Target, a DUF1353 domain-containing protein from a marine sediment metagenome: MSSFTSPLIVKVLGKHKFELFRSFTFHVDSRYSKELIRVPKGFITDFASVPKAFWSIIPPYGKYTKAAVLHDYLYKYHGFVSGNQTISYTRKEADQLFLKAMEVLGVGRIKRWIMYQAVRRFGAKAWNK

Starting nanobody: QVQLVESGGGLVQAGGSLRLSCAASGIDLSKYSTAWYRQDPGKQRALVARISSDGITNYDDSVKGRFTISRDNAKNTVHLQMNSLKPEDTAVYYCNARDFLTLKDYWGQGTQVTVSS

The site combined a helical face of the target, including Lys92, Glu93, Gln96 and Leu97, with the adjoining stretch from Gln85 to Thr90 and a loop from Val28 to Glu35. The nanobody's CDR3 lay across the helix, CDR2 met the stretch before it, and framework residues reached the loop. Numbering is sequential along each chain, not by an antibody scheme. All structures and effects described here were computed, not measured.

## Round 1: L103G

L103G removed a CDR3 side chain that rested against the target's Phe26, Val28, Leu97 and Lys100. The variant was predicted to bind worse. It could not be placed reliably, but glycine presumably left this largely hydrophobic patch uncovered and loosened the loop.

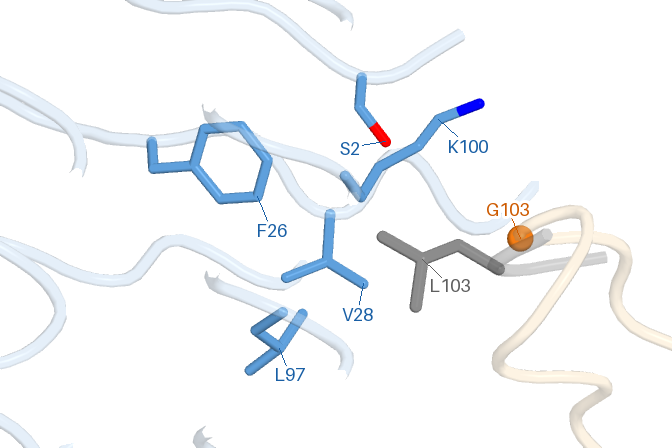
L103G laid onto the earlier pose near target Phe26, Val28, Leu97 and Lys100, with the old side chain gray, the new residue orange and the target blue. Dashes in these pictures mark polar contacts in a single prediction; the text goes by what most predictions agree on, which may be fewer bonds.

## Round 2: R50A

R50A shortened a CDR2 arginine that hydrogen-bonded to the target's Ser88 backbone, lay against Tyr89 and formed a salt bridge with Glu93. Predicted binding was diminished. The pose was uncertain, though alanine has neither the reach nor the charge for those interactions.

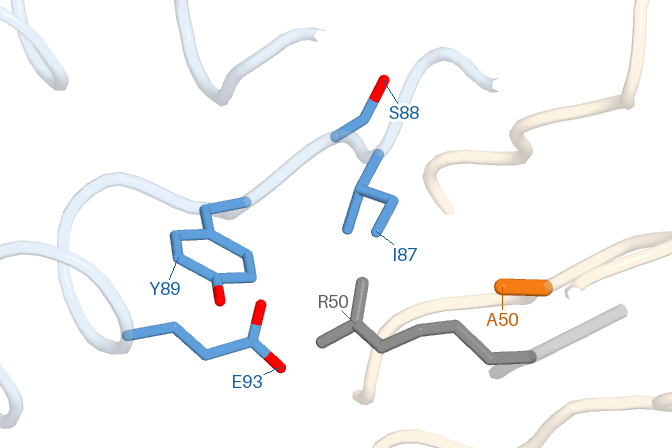
R50A with target Ile87, Ser88, Tyr89 and Glu93.

## Round 3: S33K

The nanobody's Ser33, in CDR1, only grazed the target's Glu93. With S33K, the modelled complex was weaker. No dependable pose emerged. A lysine might have paired with Glu93, but the nanobody's Arg50 already did, so further positive charge may have been unwelcome.

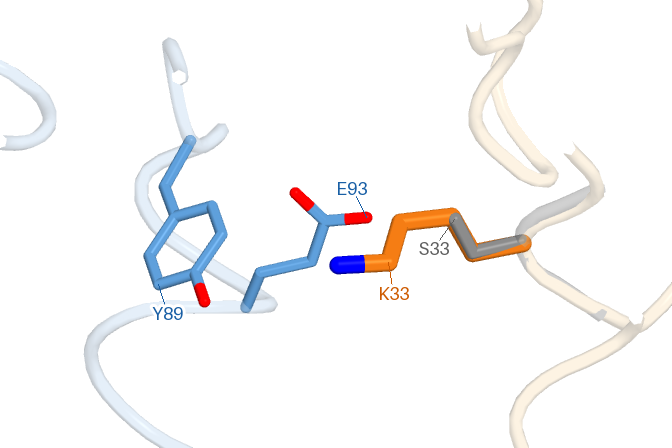
S33K laid onto the earlier pose, with target Tyr89 and Glu93.

## Round 4: S33Y

S33Y replaced the same lightly engaged serine with an aromatic ring. It was likely a wash, and the starting design remained the incumbent. The tyrosine leaned on the target's Glu93, while framework Arg45 lost a backbone hydrogen bond to the target's Ser33. Bulk alone therefore seemed not to be lysine's problem.

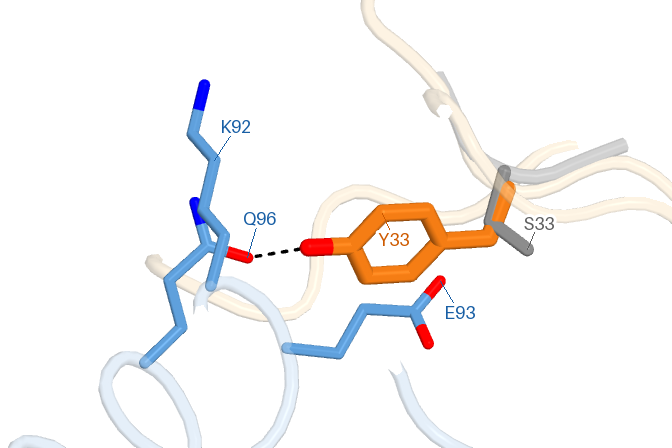
S33Y with target Lys92, Glu93 and Gln96.

## Round 5: D54E

D54E lengthened a CDR2 aspartate that just brushed the target's Thr90 and Lys92. It raised predicted affinity and was carried forward. Glu54 settled against Thr90, probably thanks to its extra methylene. The gain came despite the nanobody losing the Arg45 hydrogen bond to target Ser33, the Leu47 contact with Ile87 and an Asn58 hydrogen bond to Ser88.

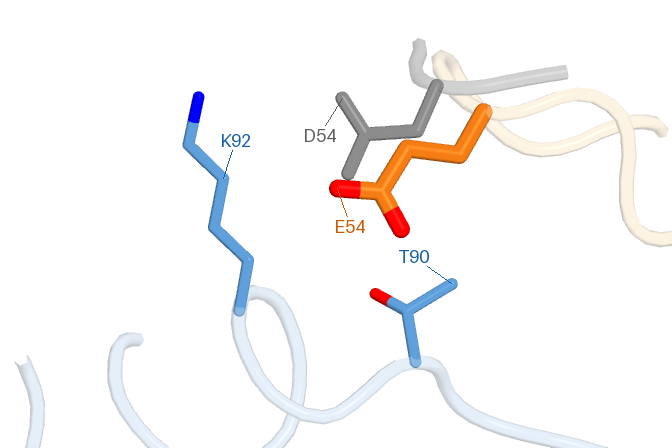
D54E with target Thr90 and Lys92.

## Round 6: F100P

F100P replaced the CDR3 ring lying on the target's Tyr89, Glu93 and Gln96. The mutant was expected to bind far less avidly than the incumbent. Its placement was unreliable, but proline offers much less surface and may also have distorted the loop.

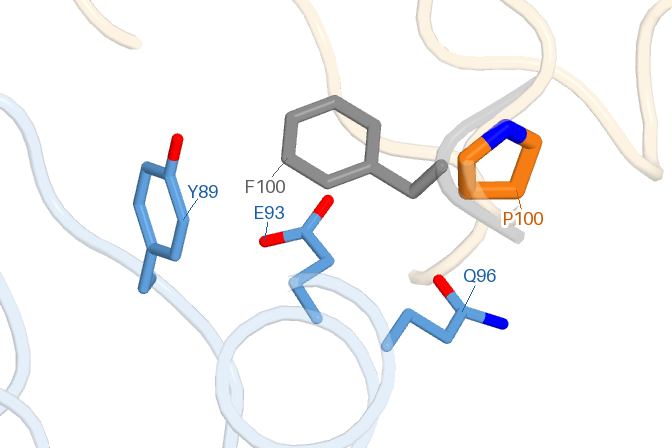
F100P with target Tyr89, Glu93 and Gln96.

## Round 7: E54Q

E54Q kept the shape of the glutamate resting on the target's Thr90 but removed its charge. For this variant, the predicted interface was far worse. No pose could be trusted. Because the two side chains are so alike, charge probably mattered, perhaps through attraction to the target's nearby Lys92.

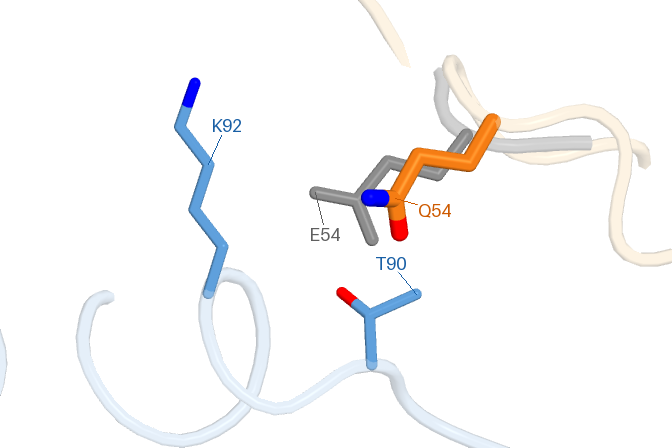
E54Q laid onto the earlier pose, with target Thr90 and Lys92.

## Round 8: E54L

E54L put a hydrophobic side chain in place of the glutamate against target Thr90. Computed binding was greatly diminished, and the pose again unresolved. Both acids had outperformed both neutral residues, suggesting that negative charge came first here and length second.

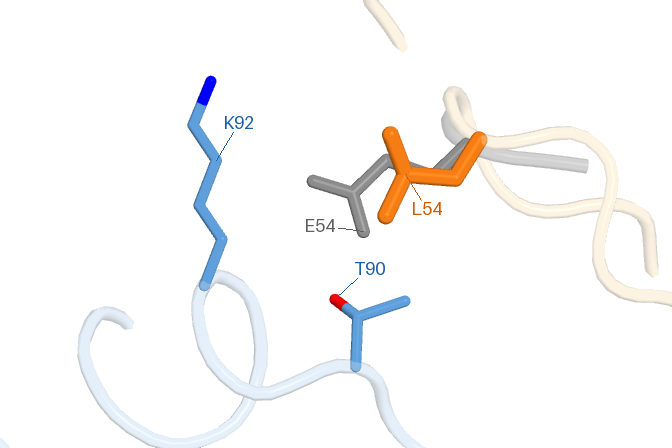
E54L laid onto the earlier pose, with target Thr90 and Lys92.

## Round 9: F100L

F100L exchanged the ring on the target's Tyr89, Glu93 and Gln96 for a smaller aliphatic group. The predicted complex was weaker. It lacked a settled pose, but hydrophobicity alone seemed an incomplete substitute for a broad, flat ring.

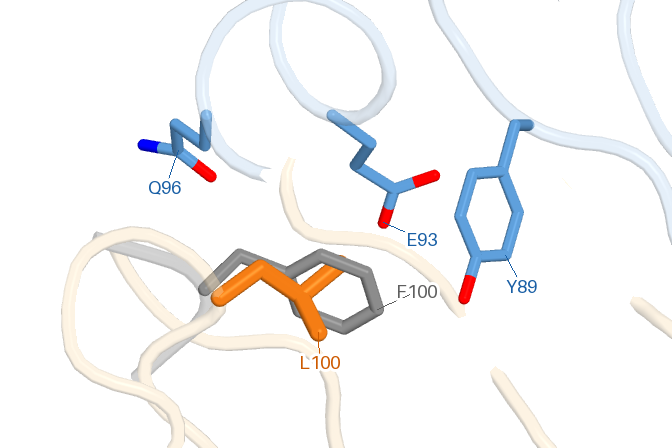
F100L with target Tyr89, Glu93 and Gln96.

## Round 10: S53D

S53D placed an acid at a CDR2 position that had no consistent contact with the target. It was predicted to be a large improvement and joined D54E in the incumbent. Asp53 formed a salt bridge with the target's Lys92. That pairing apparently outweighed the contacts lost by the nanobody's Arg50 with Tyr89, Glu54 with Thr90 and Asn58 with Ile87.

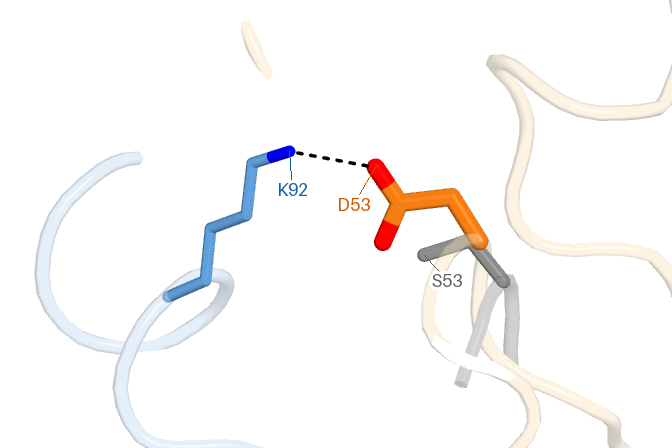
S53D with target Lys92.

## Round 11: F100V

F100V substituted a short, branched side chain for the phenylalanine covering target Tyr89, Glu93 and Gln96. Against the incumbent, it sharply lowered predicted affinity. The binding mode was uncertain, but valine was probably too short to span that surface.

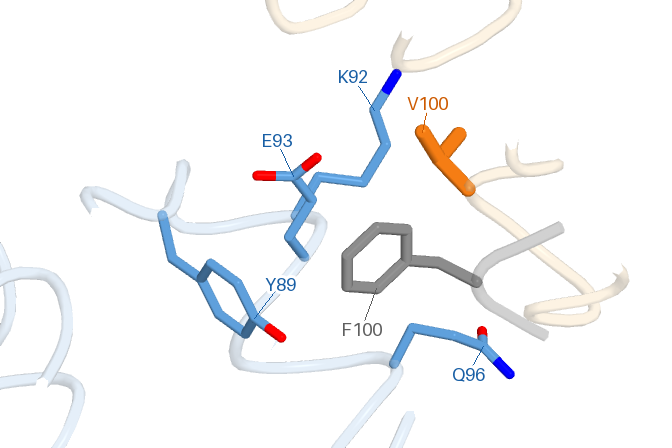
F100V with target Tyr89, Lys92, Glu93 and Gln96.

## Round 12: F100P

F100P returned, now alongside Asp53, again removing the ring from target Tyr89, Glu93 and Gln96. The mutant was expected to bind less avidly. Proline only skimmed Gln96, the nanobody's Leu101 lost its contact with that residue, and Tyr37 lost its hydrogen bond to target Glu35. The CDR2 contacts shed in round 10 came back but apparently could not compensate.

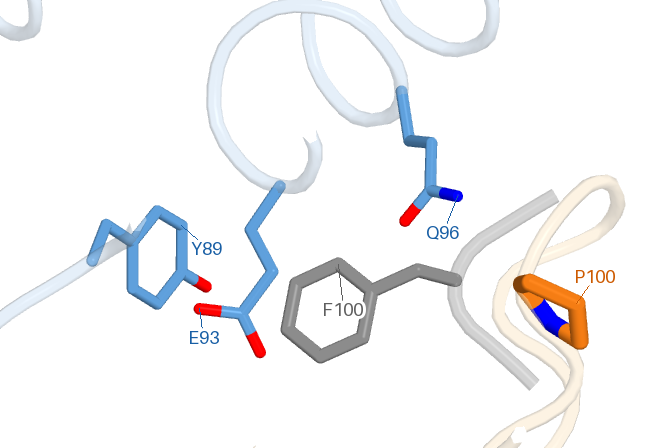
F100P in the Asp53 background, with target Tyr89, Glu93 and Gln96.

## Round 13: D99L

D99L made a CDR3 aspartate hydrophobic at a position with no persistent target contact. The variant was predicted to bind better and became the incumbent. The leucine made no lasting contact either, and the nanobody's Asp53 now sat near the like-charged target Glu93, so the contacts did not explain the gain. An effect on CDR3 conformation was one possibility.

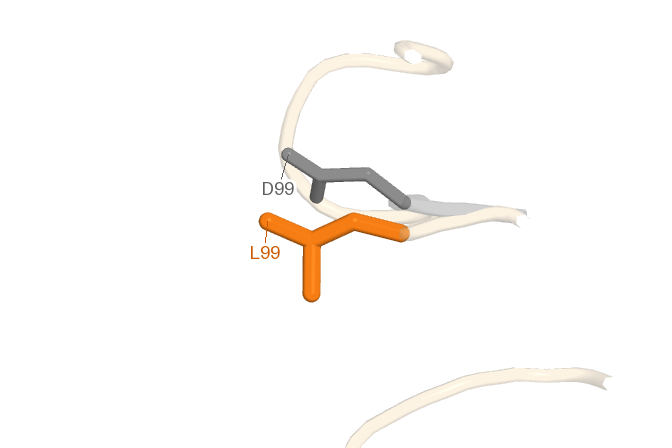
D99L, with no target residue close enough to be drawn.

## Round 14: L101A

L101A trimmed a CDR3 leucine that touched the target's Gln96 and Tyr116 and made a backbone hydrogen bond with Gln96. Modelled binding was diminished. Alanine still met Gln96, but the hydrogen bond and the Tyr116 contact were gone. Leucine's reach probably helped hold the loop against the helices.

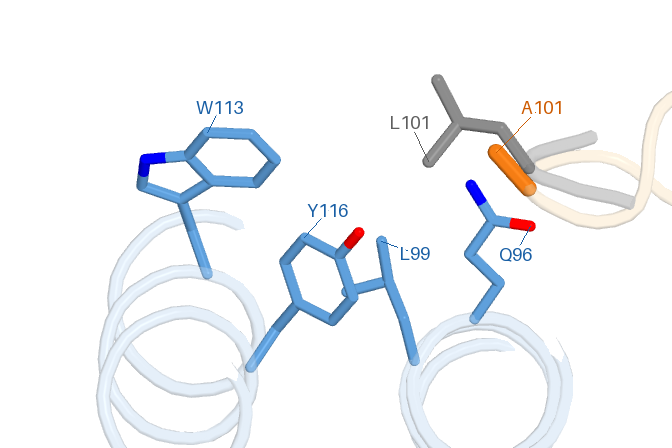
L101A with target Gln96, Leu99, Trp113 and Tyr116.

## Round 15: R98F

The nanobody's Arg98, in CDR3, formed a salt bridge with the target's Glu35. When R98F was introduced, the computed complex was much weaker. There was no reliable pose, but a neutral ring would presumably have left that carboxylate without its charged partner.

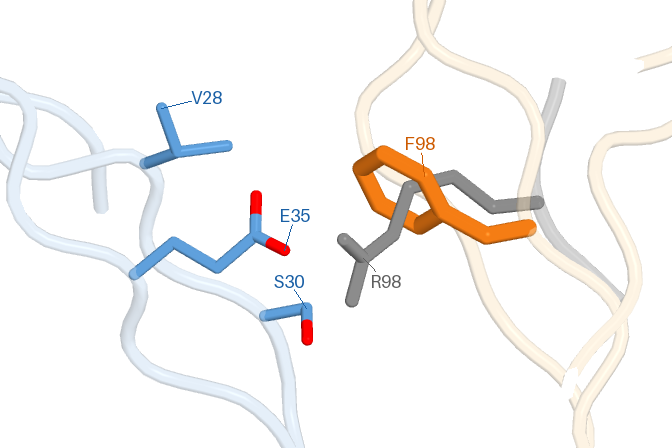
R98F with target Val28, Ser30 and Glu35.

## Round 16: F100P

F100P was tried in the D99L background, where the phenylalanine contacted target Leu97 as well as Tyr89, Glu93 and Gln96. It was predicted to be a large setback. Proline made only glancing contact with Gln96, and the nanobody's Leu103 came away from Leu97. Asp53 no longer lay near Glu93, but any relief was apparently small beside the lost packing.

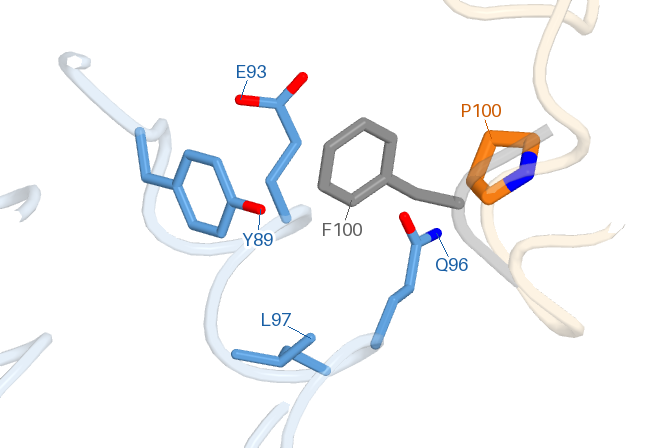
F100P in the D99L background, with target Tyr89, Glu93, Gln96 and Leu97.

## What the predictions favored

The best design carried S53D+D54E+D99L. It had a confidently modelled interface and was predicted to bind far better than the start.

Final nanobody: QVQLVESGGGLVQAGGSLRLSCAASGIDLSKYSTAWYRQDPGKQRALVARISDEGITNYDDSVKGRFTISRDNAKNTVHLQMNSLKPEDTAVYYCNARLFLTLKDYWGQGTQVTVSS

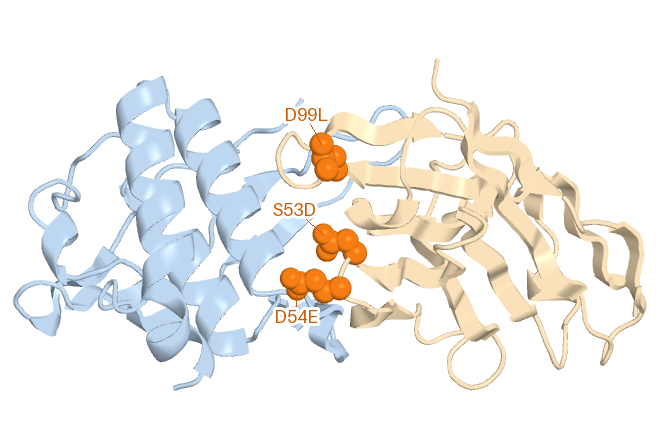
The final complex, with the target pale blue, the nanobody pale orange and the side chains that differ from the start as orange spheres.

The predictions favored large hydrophobic side chains in CDR3: Phe100 over the target's Tyr89, Glu93, Gln96 and Leu97, Leu101 reaching Gln96 and Tyr116, and Leu103 covering Val28, Leu97 and Lys100. Leucine was also preferred to aspartate at nanobody position 99, for reasons that remained unclear.

Around that core, they favored matched charges, with the nanobody's Arg50 facing target Glu93, Arg98 facing Glu35, Asp53 facing Lys92, and Glu54 alongside on Thr90. Framework Tyr37, Gln44, Arg45 and Trp107 held the target's Tyr32 to Glu35, and CDR2's Ile56 and Asn58 met Ser88, though none of these was mutated.

The changes to avoid in the nanobody, by these predictions, were shrinking residues 100, 101 or 103, giving up Arg50 or Arg98, neutralizing position 54, and placing lysine at position 33.